Interviewer: A phenylalanine, flanked by a valine and an arginine, stands out in a helix of our target, 3-dehydroquinate dehydratase 2.

The target sequence is: MSLFTILNGPNLNLLGQRQPEIYGYETLADVEADCRAIAEAAGHELFFAQSNREYELIDWIHEARGKSAGIVINPGAFTHTSVAILDALNAFEAPVIEVHISNIHKREVFRHHSYVSTRAEGVIAGLGIEGYGVALRHLINLFSRSS

The starting minibinder, 67 residues long, is: SPPLPLYEAHETMDIMIAYMEQNGMTPEMRAIYDELKAIKASDMEDEAFMERVEELKKELDALEKAQ

The predicted pose of the binder on its target:
């Protein structure tokens, strides 16, 4: 049994709101429920959180040190702007997977650079919310092989 | 095509603000920047917010192309 950590950056608390027949019905709570089911079926615990505040994400990364077997992070806008989150992730010693709901590489030029990618073991982009589950399963598989 | 979904409109606004702060601003960009800061401090209705951010994104993209 171990702990896995999923962190979500700014504005992701609004996922699934407004015109869901156009943009989708799934909320961040739905993502959490799916990921918790994955972790529990494998005999593991999950910490799942979201913040609009950079310091809370940093503090949660620090708290994961020595406790969590891996981090899945969707940094939202902090992907492109936060050296501070990158530095926190660099102090975390287990695997990190970066996730984006959209394919950021098909979008505006200012979305193409990620600070987090220089630390992450892998990047999943453009698979919608399914990317979270894929990332989490990968971390669980890595943990199984190393234990 | 429809405007950005609500969470992406917020994300886009934050990225545009940070981008302009990091790279400096022409007077035209500062007008966009000032409006985004005002929107962020406001209680704008969601649908109007989504549409306005999309418009400002297009304006910023056009200014970047003109450089």
């Amino acid at each position: 049994m171990s702990l896995f950590t999923i962190l979500n950056g700014p504005n992701l608390n609004l996922l699934g709101q407004r015109q869901p027949e156009i943009y989708g019905y799934e909320t961040l709570a739905d993502v959490e429920a799916d990921c918790r089911a994955i972790a529990e079926a494998a005999g593991h615990e999950l910490f799942f959180a979201q913040s609009n505040r950079e310091y809370e994400l940093i503090d949660w990364i620090h708290e994961a040190r020595g406790k969590s077997a891996g981090i899945v992070i969707n940094p939202g806008a902090f992907t492109h702007t936060s050296v501070a989150i990158l530095d926190a992730l660099n102090a975390f010693e287990a695997p990190v997977i970066e996730v984006h709901i959209s394919n950021i590489h098909k979008r505006e030029v200012f979305r193409h650079h990620s600070y987090v990618s220089t630390r992450a073991e892998g990047v999943i982009a453009g698979l919608g919310i399914e990317g979270y589950g894929v990332a989490l399963r990968h971390l669980i598989n890595l943990f199984s092989r190393s234990s | 095509s429809p405007p950005l979904p609500l969470y992406e409109a917020h994300e886009t606004m934050d990225i545009m603000i940070a981008y302009m702060e990091q790279n400096g601003m022409t007077p035209e960009m500062r007008a966009i920047y000032d409006e985004l800061k005002a929107i962020k401090a406001s209680d704008m209705e969601d649908e109007a917010f989504m549409e306005r951010v999309e418009e400002l994104k297009k304006e910023l993209d056009a200014l970047e192309k003109a450089q």

What kind of evidence are we discussing?

Designer: Every structure and binding effect here is computed, not measured. Each design is compared with the reference, the best so far. That begins as the starting binder, which has no reliable placement on the target.

Interviewer: Do L6->I and Y7->F in binder helix 1, with K57->Y in helix 3, reduce affinity?

Designer: Yes, predicted affinity decreases. The edits move a branch point, remove a hydroxyl and trade a charge for a ring, but neither binder docks convincingly, so the cause is unclear.

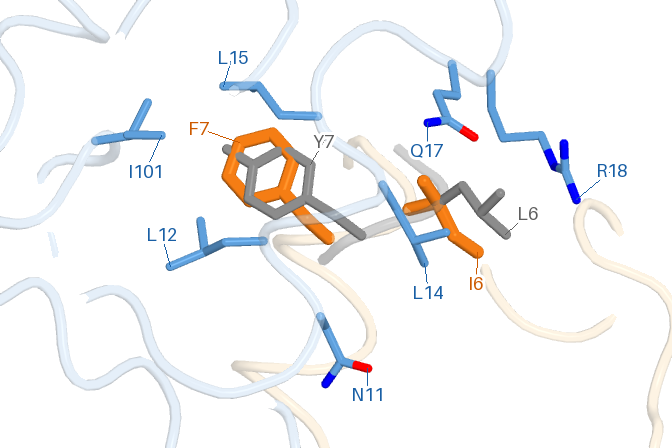
Binder edits Y7->F and L6->I, old side chains gray and new ones orange, with target residues including N11, L14 and R18 in blue. Dashes in these pictures mark polar contacts in a single prediction; some don't hold up in repeat predictions, and the text doesn't count them.

Interviewer: Does the A31->E variant, edited in helix 2, hold the target more tightly?

Designer: Seemingly not; its modelled grip stays similar. The added acid leaves the placement uncertain, and the reference stands.

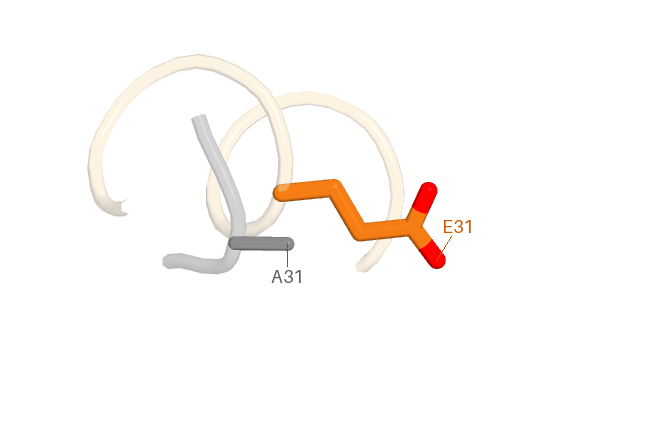
Binder edit A31->E, with no target residue near enough to draw.

Interviewer: Do E11->H and A18->I in helix 1, with D46->H in helix 3, sacrifice binding strength?

Designer: Yes, predicted strength falls. Two acids go and a small side chain grows, but there are no dependable contacts to say which matters.

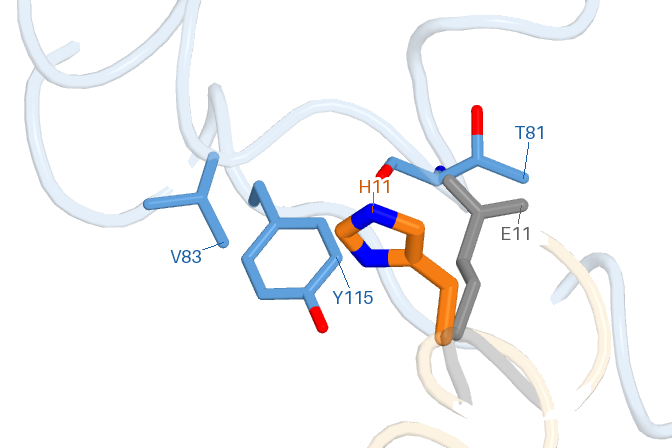
Binder edit E11->H near target T81, V83 and Y115, with the old binder laid onto the new pose.

Interviewer: Do I15->Y in helix 1 and M50->Y in helix 3 reduce affinity?

Designer: Yes, computed affinity drops. Larger rings might fit poorly, though the docking is too uncertain to show it.

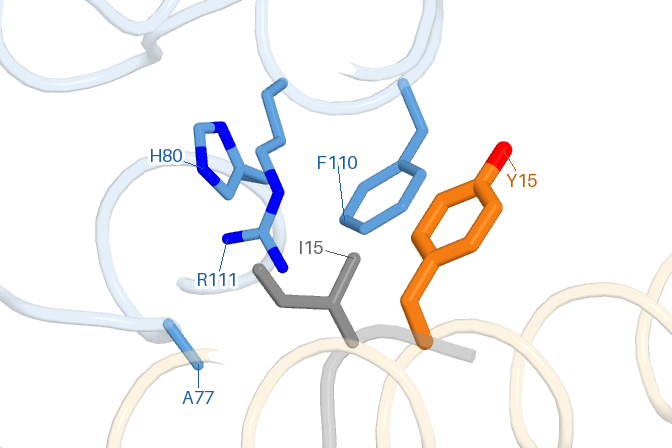
Binder edit I15->Y near target A77, H80, F110 and R111.

Interviewer: With E11->D in helix 1 and D61->E in helix 3, does the binder hold on more tightly?

Designer: Seemingly not; its predicted grip is similar, although a pose emerges. Binder D11 hydrogen-bonds to target N11 and rests against A77, while binder E61 lies near the like charge of target E108. These effects may cancel, and neither edit is kept.

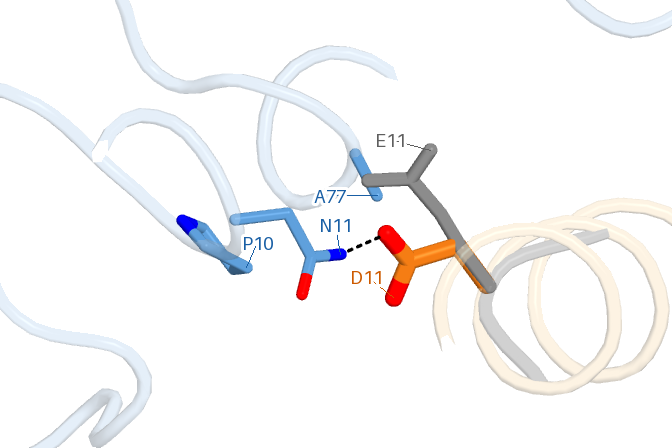
Binder edit E11->D near target P10, N11 and A77, with the old binder laid onto the new pose.

Interviewer: Does E11->D sacrifice strength when joined by neighboring T12->I and by E45->K in a loop?

Designer: Yes, strength is predicted to suffer. With no trustworthy pose before or after, the loss goes unexplained.

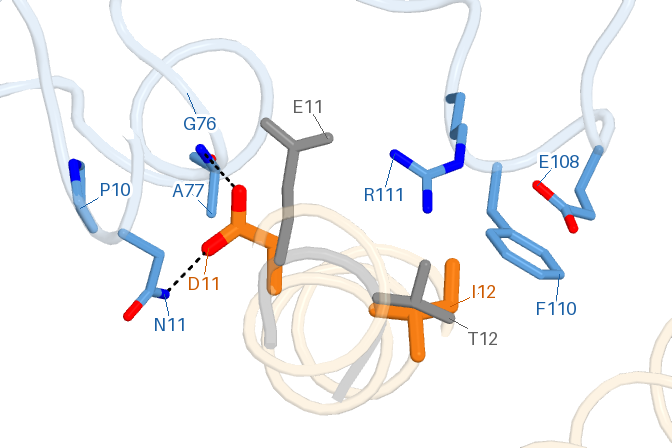
Binder edits E11->D and T12->I near target N11, A77, F110 and R111.

Interviewer: Does Q22->M in helix 1 reduce affinity?

Designer: No, predicted affinity seems steady. Replacing the amide with a greasy chain does not settle the docking, and the glutamine stays.

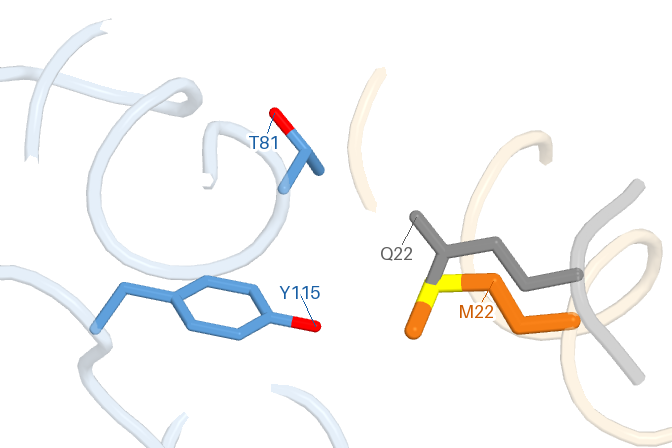
Binder edit Q22->M near target T81 and Y115.

Interviewer: Does the E47->Q variant, edited in helix 3, hold on more tightly?

Designer: Seemingly not; its computed grip hardly changes. The neutral amide hydrogen-bonds to target Q19 where no contact could be assigned before, but the edit is not carried forward.

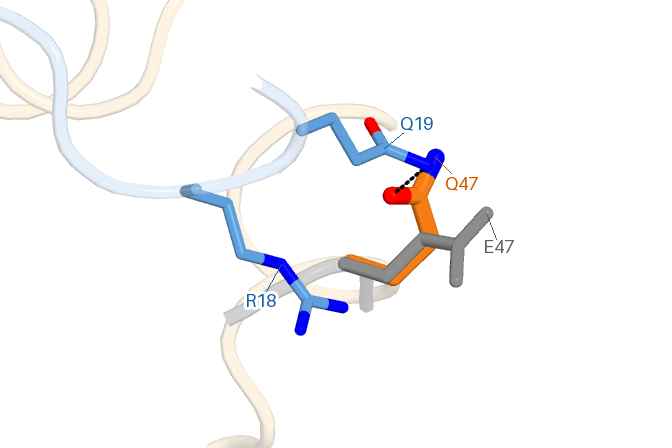
Binder edit E47->Q near target R18 and Q19.

Interviewer: Does P2->W in the binder's opening loop sacrifice strength?

Designer: No, predicted strength is preserved. The large ring finds no definite partner, and the reference is unchanged.

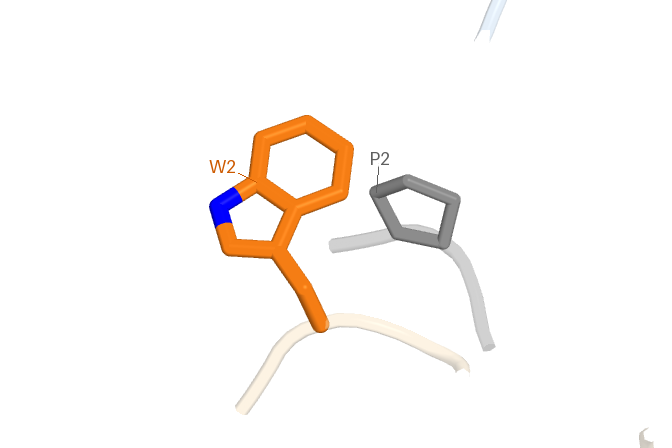
Binder edit P2->W, with the old binder laid onto the new pose and no target residue near enough to draw.

Interviewer: Does T12->A in helix 1 reduce affinity?

Designer: Yes, affinity is expected to decrease. Isoleucine here also belongs to a losing design, so threonine's hydroxyl may matter, though no reliable pose confirms that.

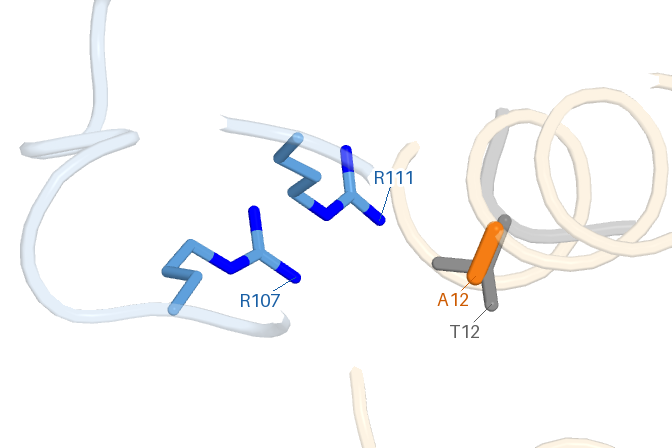
Binder edit T12->A near target R107 and R111.

Interviewer: With P5->S in the opening loop and K57->A in helix 3, does the binder hold on more tightly?

Designer: Seemingly yes, and the predicted gain is large. The previously unplaced binder now has a defined pose, with S5 against target Y23 and A57 just grazing target E108 and F110. Serine may free the loop, and a small residue at 57 may let helix 3 approach where lysine or tyrosine would crowd it. The effects cannot be separated, and both edits enter the new reference.

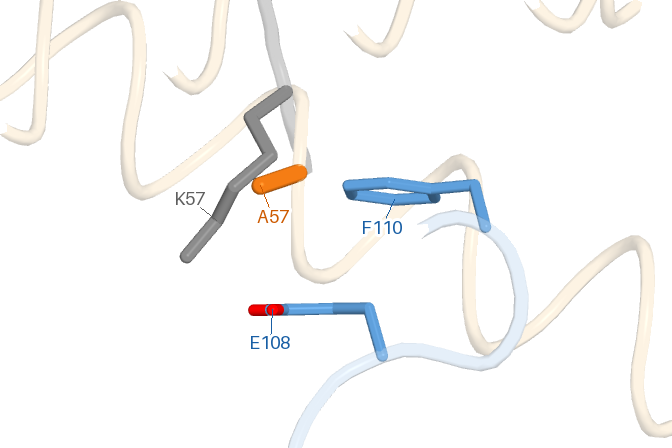
Binder edit K57->A near target E108 and F110.

Interviewer: Does P3->L, in the same loop, sacrifice strength?

Designer: No, modelled strength improves, making this the reference. Proline rests on target Y23, whereas leucine only brushes it and P20, so the benefit probably comes from rearrangement. Binder L4 loses its backbone hydrogen bond to Y23, and binder S5 moves from Y23 to target Q19. Target R18 gains a backbone-to-backbone hydrogen bond with binder L6 and packing from binder M50.

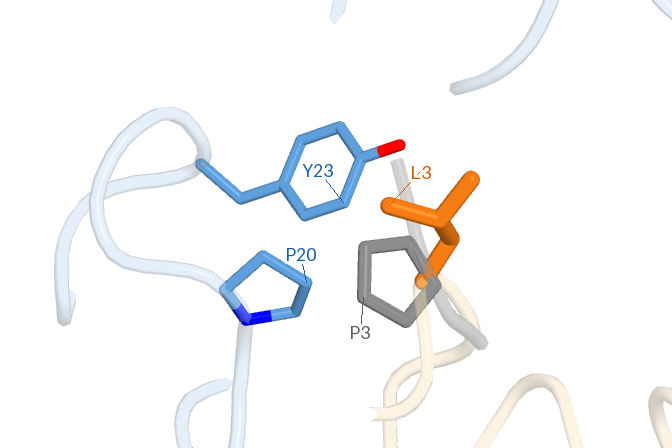
Binder edit P3->L near target P20 and Y23.

Interviewer: Do L4->M in that loop, with D46->Y and E64->L in helix 3, reduce affinity?

Designer: No, predicted affinity increases, and all three join the reference. Position 4 goes from glancing contacts to a backbone hydrogen bond with target Y23. Binder Y46 lies against target R18 and Q19, where aspartate scarcely reaches R18, and position 64 moves from target V109 to F110. Swapping acids for side chains that pack well plausibly helps, though no edit is isolated. Elsewhere, binder P2 and S5 engage Y23 and binder E47 bonds to Q19, while the backbone bond to R18 is among the contacts lost.

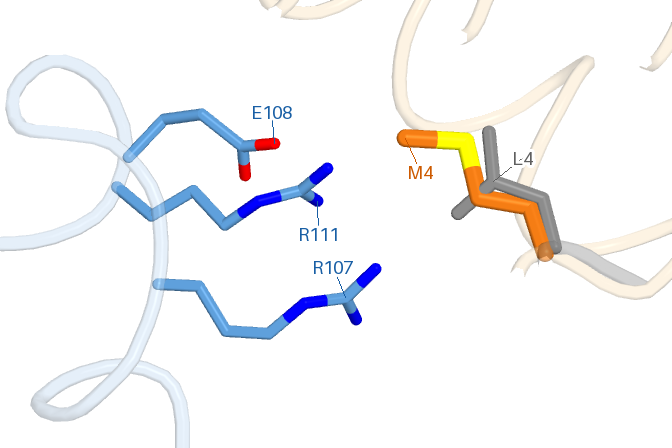
Binder edit L4->M with target R107, E108 and R111.

Interviewer: Does the variant with Q22->T in helix 1 and M50->F in helix 3 hold on more tightly?

Designer: Seemingly not; its predicted grip loosens. The shorter threonine loses glutamine's hydrogen bond to the backbone of target T81. Position 50 shifts from target Y23 to R18, and binder Y46 and E47 both let go of target Q19. Since Q22->M is neutral in the starting binder, the lost T81 bond need not be the cause.

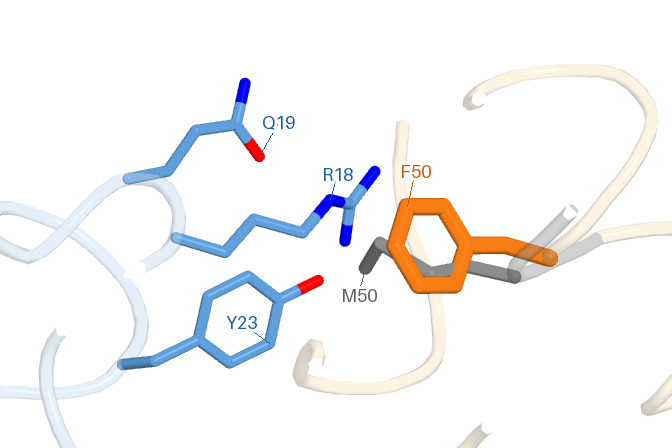
Binder edit M50->F near target R18, Q19 and Y23.

Interviewer: Do E8->S and A18->G in helix 1, with A57->V in helix 3, sacrifice strength?

Designer: Yes, a great deal of predicted strength is lost. Serine gives up the salt bridge to target R107 and only skims N11 and R18. Glycine loses alanine's contact with target T81 and generally weakens helices. Valine presses more closely on target E108 and F110, perhaps crowding them. The pose shifts, and new hydrogen bonds to target N11 and Y115 come with the loss of loop contacts to Y23. Any of the edits could contribute.

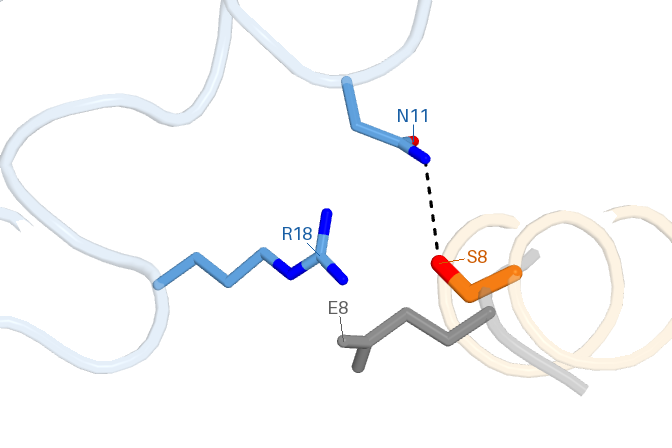
Binder edit E8->S near target N11 and R18, with the old binder laid onto the new pose.

Interviewer: Does Y19->L in helix 1 reduce affinity?

Designer: No, computed affinity rises, and this becomes the reference. Leucine keeps tyrosine's contact with target F110 and adds T81, suggesting that a compact hydrophobe fits better between them. Binder P2 and M4 lose their bonds to target Y23, while binder S5, L6 and Y7 regain target Q19, R18 and N11, respectively.

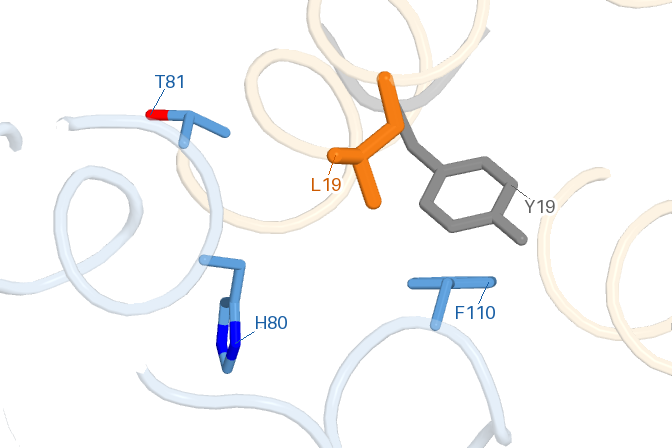
Binder edit Y19->L near target H80, T81 and F110.

Interviewer: With L3->V in the opening loop and D61->G in helix 3, does the binder hold on more tightly?

Designer: Seemingly not; its modelled grip loosens sharply. Position 3 loses a backbone hydrogen bond to target Y23, keeping only a faint touch. Binder D61 lies against target E108 and hydrogen-bonds to the V109 backbone, whereas glycine merely grazes V109 and F110. The backbone bond to target R18 and binder T12's packing against target R111 also go. Both edits may remove anchors.

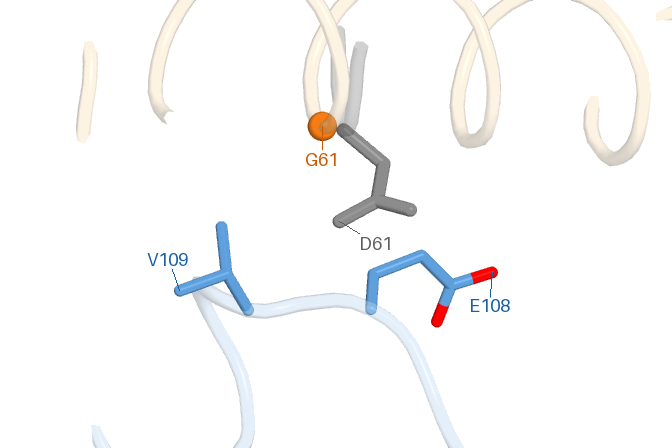
Binder edit D61->G near target E108 and V109.

Interviewer: Which design comes out best overall?

Designer: The one carrying P3->L, L4->M, P5->S, Y19->L, D46->Y, K57->A and E64->L. It has a confidently modelled interface and is predicted to bind far better than the start.

Its sequence is: SPLMSLYEAHETMDIMIALMEQNGMTPEMRAIYDELKAIKASDMEYEAFMERVEELAKELDALLKAQ

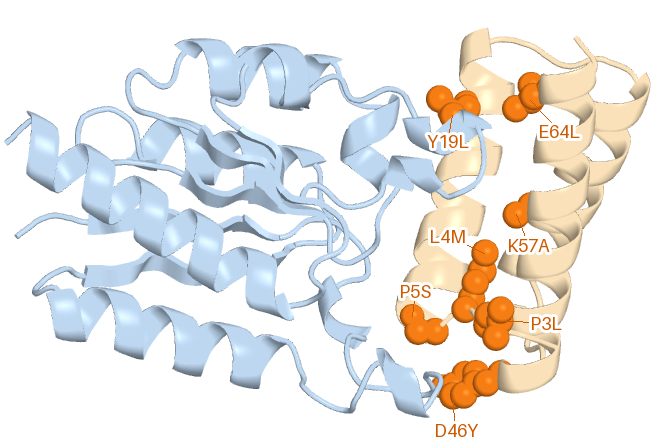
The whole final complex, target pale blue and binder pale orange, with side chains that differ from the start as orange spheres.

Interviewer: So what does this target want from a binder?

Designer: The predictions favor surrounding target F110 with nonaromatic hydrophobes: binder I15, M16, L19, L60 and L64, plus a small alanine at 57. Polar partners border that patch. Binder E8 and E11 form salt bridges with target R107 and R111, respectively, and binder T12 also hydrogen-bonds to R111. Binder D14 bonds to target N11, while binder Q22 and D61 reach the target backbone at T81 and V109.

Along the target's stretch from N11 to Y23, they favor backbone hydrogen bonds from binder L3 and L6, an opening loop with fewer prolines, and packing from binder Y7, Y46 and M50. They argue against alanine at 12 and, more tentatively because those edits come in groups, against bulk at 57, aromatic rings at 50, glycine in the contacting helices, and removing the acids at 8 and 61.